User: Which surface does this nanobody cover on its target, a transcriptional regulator from Bradyrhizobium?

Target: MAADDPDFASWLPVIGKSLAYLCMADAIKHDPDRFKETLPRVDFLEALGLSHEDASKAAGSTPGSVRVLKFNRDKKAKNGKKGSKKARASR

Starting nanobody: QVQLVESGGGLVQAGDSLRLSCAASGRTGSLAELGWFRQAPGKERERVASIDGSAGITDYADSVKGRFTISRDNAKRTLYLQMNTLKPEDTAVYYCAATDFFDREYWGQGTQVTVSS

Reply: It covers several helical stretches and the target's Gly60 to Thr62 loop. Numbering runs sequentially along each chain, without an antibody scheme. Every structure and binding effect here, however plausible, is computed rather than measured.

User: Does aspartate in place of Ile57 make the binder stickier?

Reply: No, it is predicted to be less sticky. This CDR2 isoleucine rests against target Ser65 and Leu69, and a charge probably suits that partly greasy patch poorly. The variant has no reliable pose, and the starting design remains the baseline.

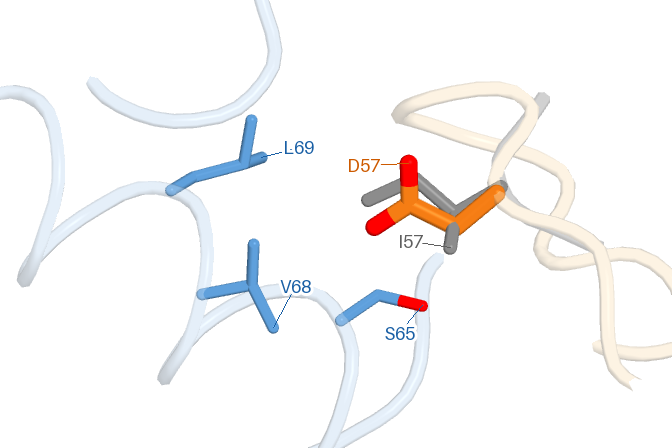
Aspartate (orange) in place of Ile57 (gray), overlaid on the earlier pose beside target Ser65, Val68 and Leu69 (blue). In every panel, a dashed line is a polar contact in that particular model; only those that persist from model to model count as bonds in the text.

User: Is my colleague right that asparagine in place of Ala32 weakens binding?

Reply: No, predicted binding is stronger, and this becomes the baseline. The CDR1 alanine touches target Lys57, whereas asparagine hydrogen-bonds to the backbone of target Lys57 and Ser61 and meets Gly60. Binder Asp52 also gains hydrogen bonds to target Thr62. These gains apparently outweigh contacts lost elsewhere with target Tyr21, Ala59 and Gly60.

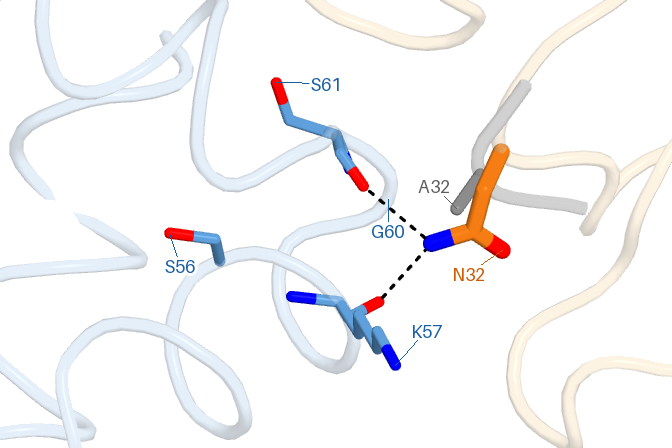
Asparagine in place of Ala32, with target Lys57, Gly60 and Ser61.

User: With serine in place of Asp52, is the complex more or less stable?

Reply: Far less stable in the prediction. Asp52, in CDR2, hydrogen-bonds to target Ser61, Thr62 and Ser65. The variant cannot be placed confidently, but serine is probably too short to span that network. Aspartate stays.

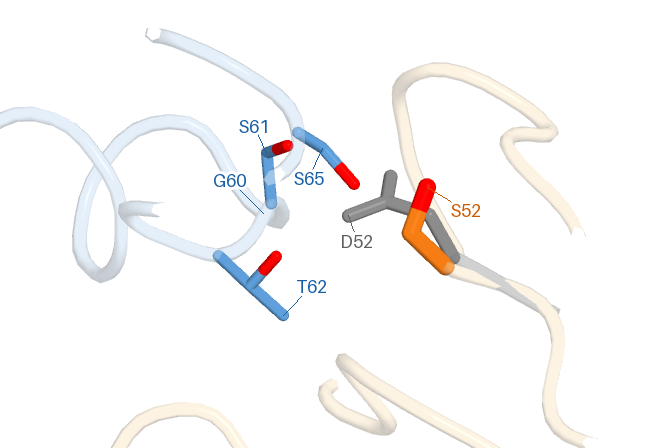
Serine in place of Asp52, overlaid on the earlier pose beside target Ser61, Thr62 and Ser65.

User: Does aspartate in place of Ala55 make the binder stickier?

Reply: No, it is modelled as far less sticky, so alanine stays. This CDR2 residue only grazes target Thr38, Ser61, Ser65 and Leu69. No dependable pose emerges, though the spot may lack room for a larger, charged group.

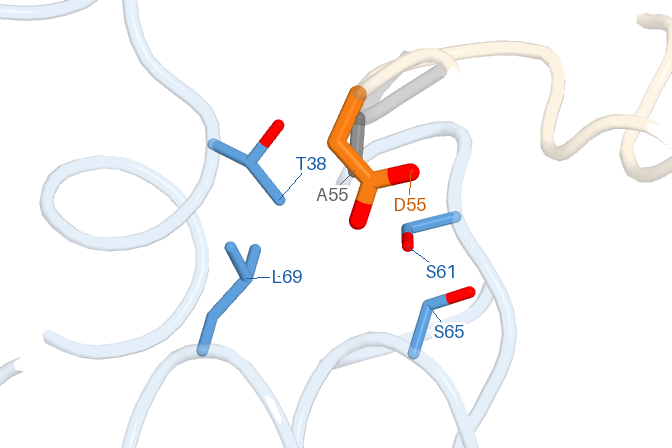
Aspartate in place of Ala55, overlaid on the earlier pose beside target Thr38, Ser61, Ser65 and Leu69.

User: My colleague expects poorer binding with aspartate in place of Ser54 and threonine in place of Ala55. Do you agree?

Reply: Yes, predicted binding is far poorer, and neither is kept. Ser54, in CDR2, hydrogen-bonds to target Thr38 and, backbone to backbone, to Gly60. Larger residues may crowd this turn, but the pose is uncertain and neither mutation is tested alone.

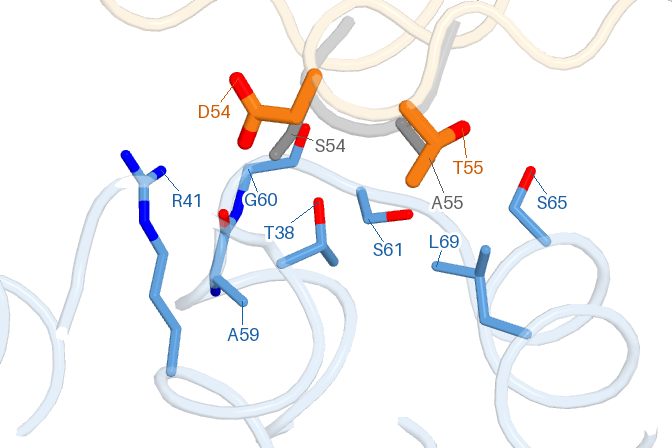
Aspartate and threonine in place of Ser54 and Ala55, overlaid on the earlier pose near target Thr38, Gly60 and Ser61.

User: How stable is the complex with valine in place of Ile57 and glycine in place of Asp103?

Reply: Less stable, as computed, so the baseline holds. Ile57 lies against target Ser65, Val68 and Leu69, while Asp103 in CDR3 forms a salt bridge with target Lys57. The new arrangement is unclear; valine's shorter reach or the missing charge could be responsible.

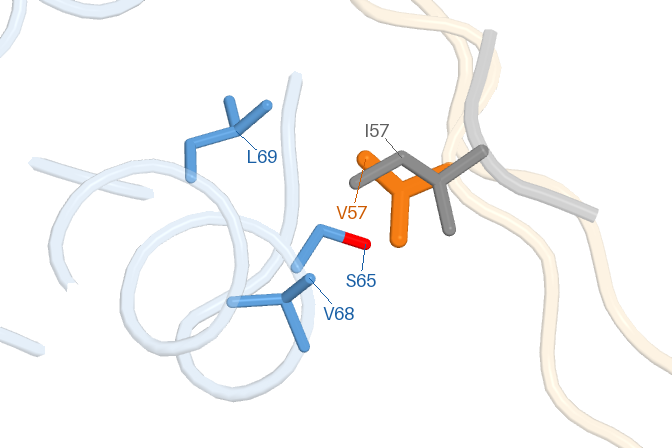
Valine in place of Ile57, with target Ser65, Val68 and Leu69.

User: Does isoleucine in place of Asn32 make the binder stickier?

Reply: Yes, it is predicted to be stickier and becomes the baseline. Isoleucine trades asparagine's hydrogen bonds for packing against target Lys57, Gly60 and Ser61, suggesting that filling this space matters more than polarity. The backbone of binder Ala55 also gains a hydrogen bond to target Thr38, although binder Asp103 now sits near the like-charged target Glu53.

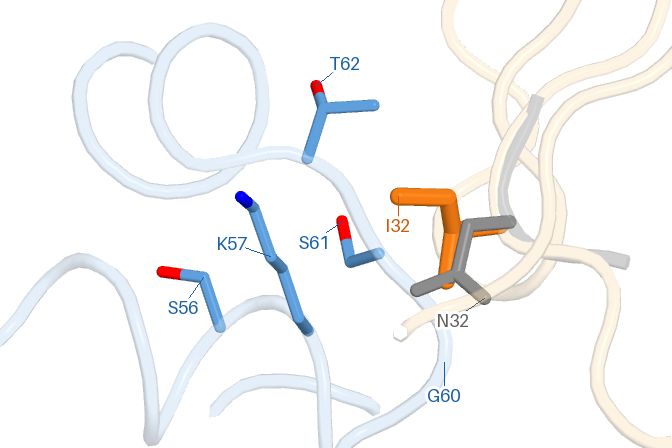
Isoleucine in place of Asn32, with target Lys57, Gly60 and Ser61.

User: Is binding poorer, as my colleague thinks, with leucine in place of Ile32 and valine in place of Phe101?

Reply: Yes, far poorer by prediction, so both are dropped. Phe101, in CDR3, leans on target Tyr21 and Lys57. Valine offers less surface than that ring, and leucine may fit the target loop differently from isoleucine. This step yields no trustworthy pose and cannot separate the two effects.

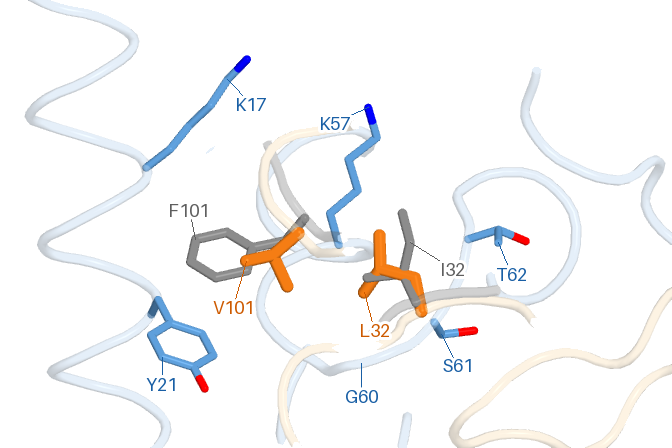
Leucine and valine in place of Ile32 and Phe101, with target Tyr21, Lys57 and Gly60.

User: Would glutamate in place of Asp52 leave the complex more or less stable?

Reply: Far less stable, as modelled, so aspartate stays. Glutamate keeps the charge but adds a carbon. Its placement is uncertain, yet together with the serine result this suggests that bonding to target Ser61, Thr62 and Ser65 needs aspartate's particular reach.

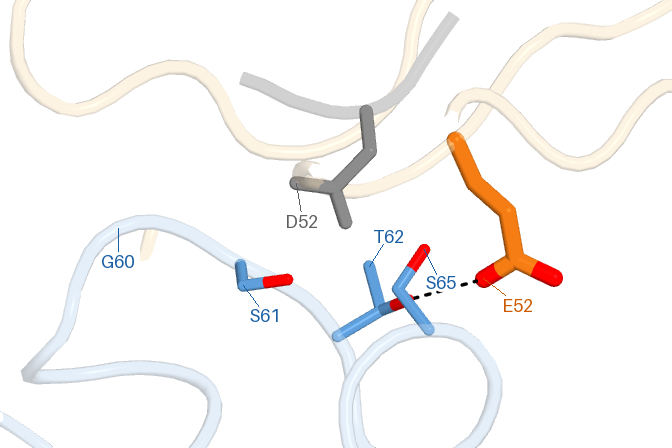
Glutamate in place of Asp52, with target Ser61, Thr62 and Ser65.

User: Is the binder stickier with serine in place of Thr28?

Reply: No, it is predicted to be about equally sticky. Neither residue at this CDR1 position keeps a consistent contact with the target, and the baseline retains threonine.

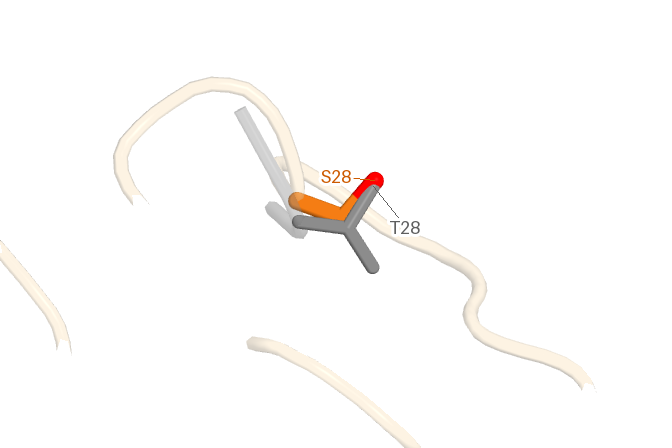
Serine in place of Thr28, with no target residue near enough to draw.

User: My colleague thinks glutamate in place of Asp52 with asparagine in place of Asp103 binds more poorly. Your opinion?

Reply: The prediction agrees, by a wide margin, and both are discarded. No clear pose emerges. Asparagine cannot keep the salt bridge to target Lys57, but glutamate alone already causes a large loss, so asparagine's share is unknown.

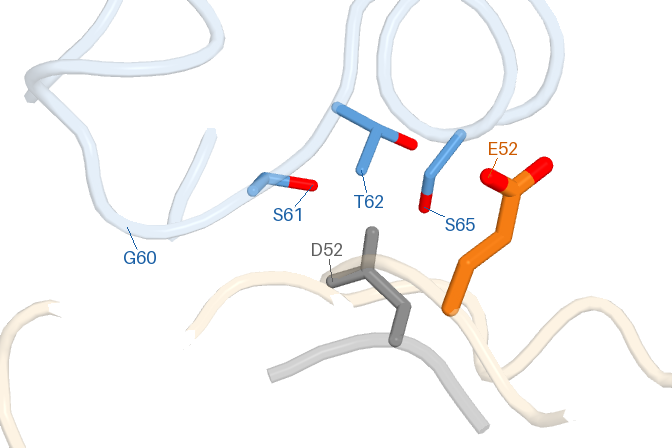
Glutamate in place of Asp52, with target Gly60, Ser61, Thr62 and Ser65.

User: Does leucine in place of Asp103 raise or lower the complex's stability?

Reply: It lowers predicted stability sharply, so aspartate stays. Leucine removes both the possible repulsion from target Glu53 and the salt bridge to target Lys57. The bridge seems to matter more, although the variant's pose is unresolved.

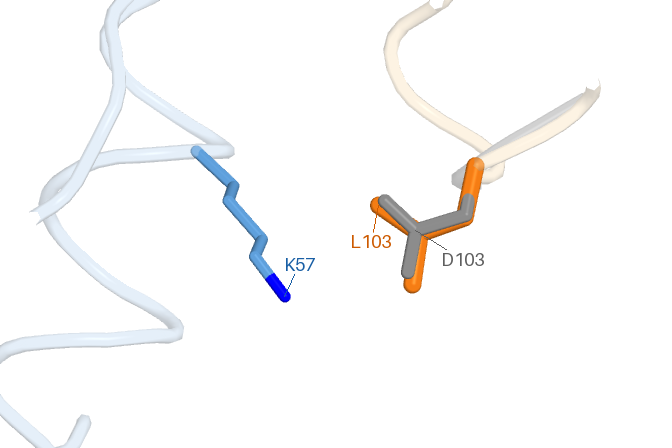
Leucine in place of Asp103, with target Lys57.

User: Do asparagine in place of Leu31 and glutamate in place of Asp52 make the binder stickier?

Reply: No, far less sticky in the prediction, and neither carries forward. Leu31, in CDR1, only brushes target Gly60. The variant cannot be positioned reliably, and glutamate's disturbance of the Asp52 network could explain the loss by itself.

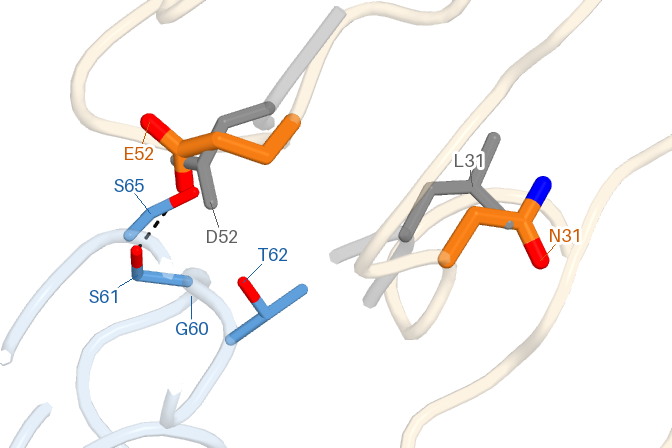
Asparagine and glutamate in place of Leu31 and Asp52, with target Gly60, Ser61, Thr62 and Ser65.

User: Is my colleague right to expect weaker binding from phenylalanine in place of Ser54 and histidine in place of Phe102?

Reply: Yes, computed binding is far weaker, and the baseline stands. Phenylalanine puts a bulky ring where serine bonds to target Thr38, while histidine makes CDR3's contact with target Lys17 more polar. Either could hurt, and there is no convincing pose to consult.

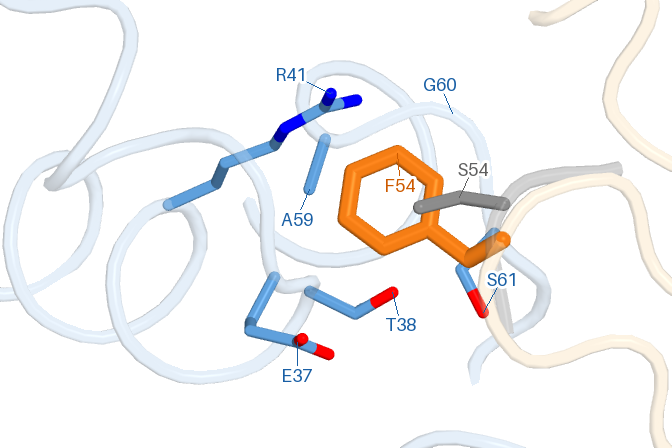
Phenylalanine in place of Ser54, overlaid on the earlier pose near target Thr38, Arg41 and Gly60.

User: With glycine in place of Ser30 and isoleucine in place of Leu31, is the complex more or less stable?

Reply: Far more stable by prediction, and both join the baseline. Gly30 skims target Tyr21, where serine has no lasting contact, and Ile31 brushes target Gly60 as leucine does. Binder Phe102 gains packing against target Val14. These small changes hardly explain so large a gain; the pair may reshape CDR1.

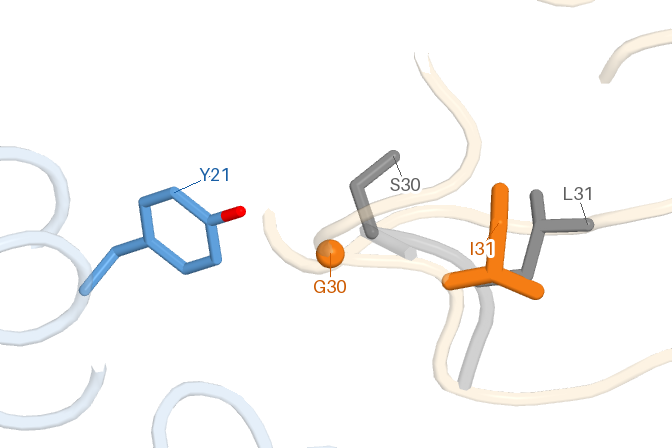
Glycine and isoleucine in place of Ser30 and Leu31, with target Tyr21.

User: Is the binder stickier with leucine in place of Ile31 and alanine in place of Ile32?

Reply: No, it is predicted to be far less sticky, so both isoleucines stay. Ile32 contacts target Lys57, Gly60, Ser61 and Thr62, whereas alanine reaches only Lys57. Binder position 31 still just grazes target Gly60. Hydrogen bonds from binder Asp52 to target Thr62 and from binder Ser54 to target Arg41 disappear, and new ones to the backbone of target Ala59 and Gly60 apparently fail to compensate. Lost packing is a plausible cause, but this step isolates neither mutation.

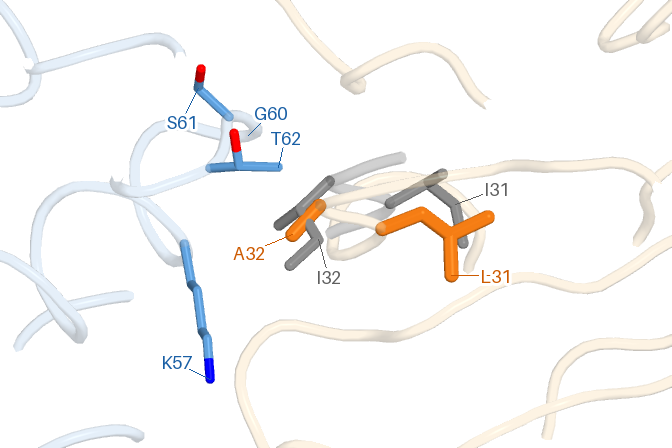
Leucine and alanine in place of Ile31 and Ile32, with target Lys57, Gly60, Ser61 and Thr62.

User: Which design is best overall?

Reply: The one with glycine in place of Ser30 and isoleucine in place of both Leu31 and Ala32. It is predicted to bind far better than the start, with moderate confidence in its interface.

Final nanobody: QVQLVESGGGLVQAGDSLRLSCAASGRTGGIIELGWFRQAPGKERERVASIDGSAGITDYADSVKGRFTISRDNAKRTLYLQMNTLKPEDTAVYYCAATDFFDREYWGQGTQVTVSS

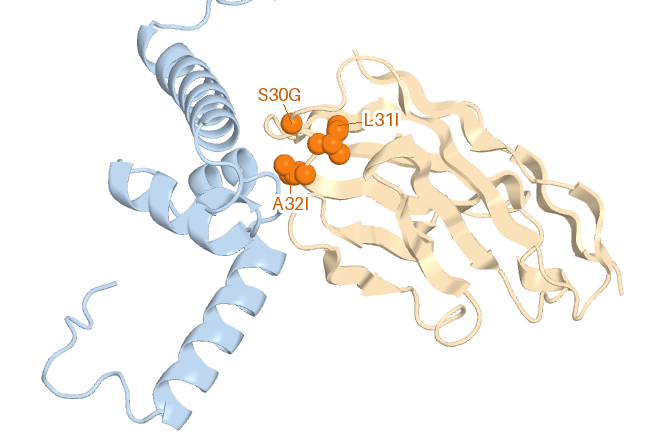
The final complex, with the target pale blue, the binder pale orange and side chains that differ from the start as orange spheres.

User: What does this target want from a binder?

Reply: The predictions favor a close fit around the target's Gly60 to Thr62 loop. On the binder, that means isoleucine at 32 for packing, with Gly30 and Ile31 alongside, and aspartate at 52 for hydrogen bonds. Small Ser54 and Ala55 bond to target Thr38, and hydrophobic Ile57 covers target Val68 and Leu69. In CDR3, aromatic Phe101 and Phe102 lie along the target helix bearing Lys17, while Asp103 pairs with target Lys57.

They disfavor serine or glutamate at binder position 52, aspartate at 55 or 57, and leucine at 103. Enlarging Ser54 or replacing either phenylalanine also looks risky, though that evidence comes only from paired mutations.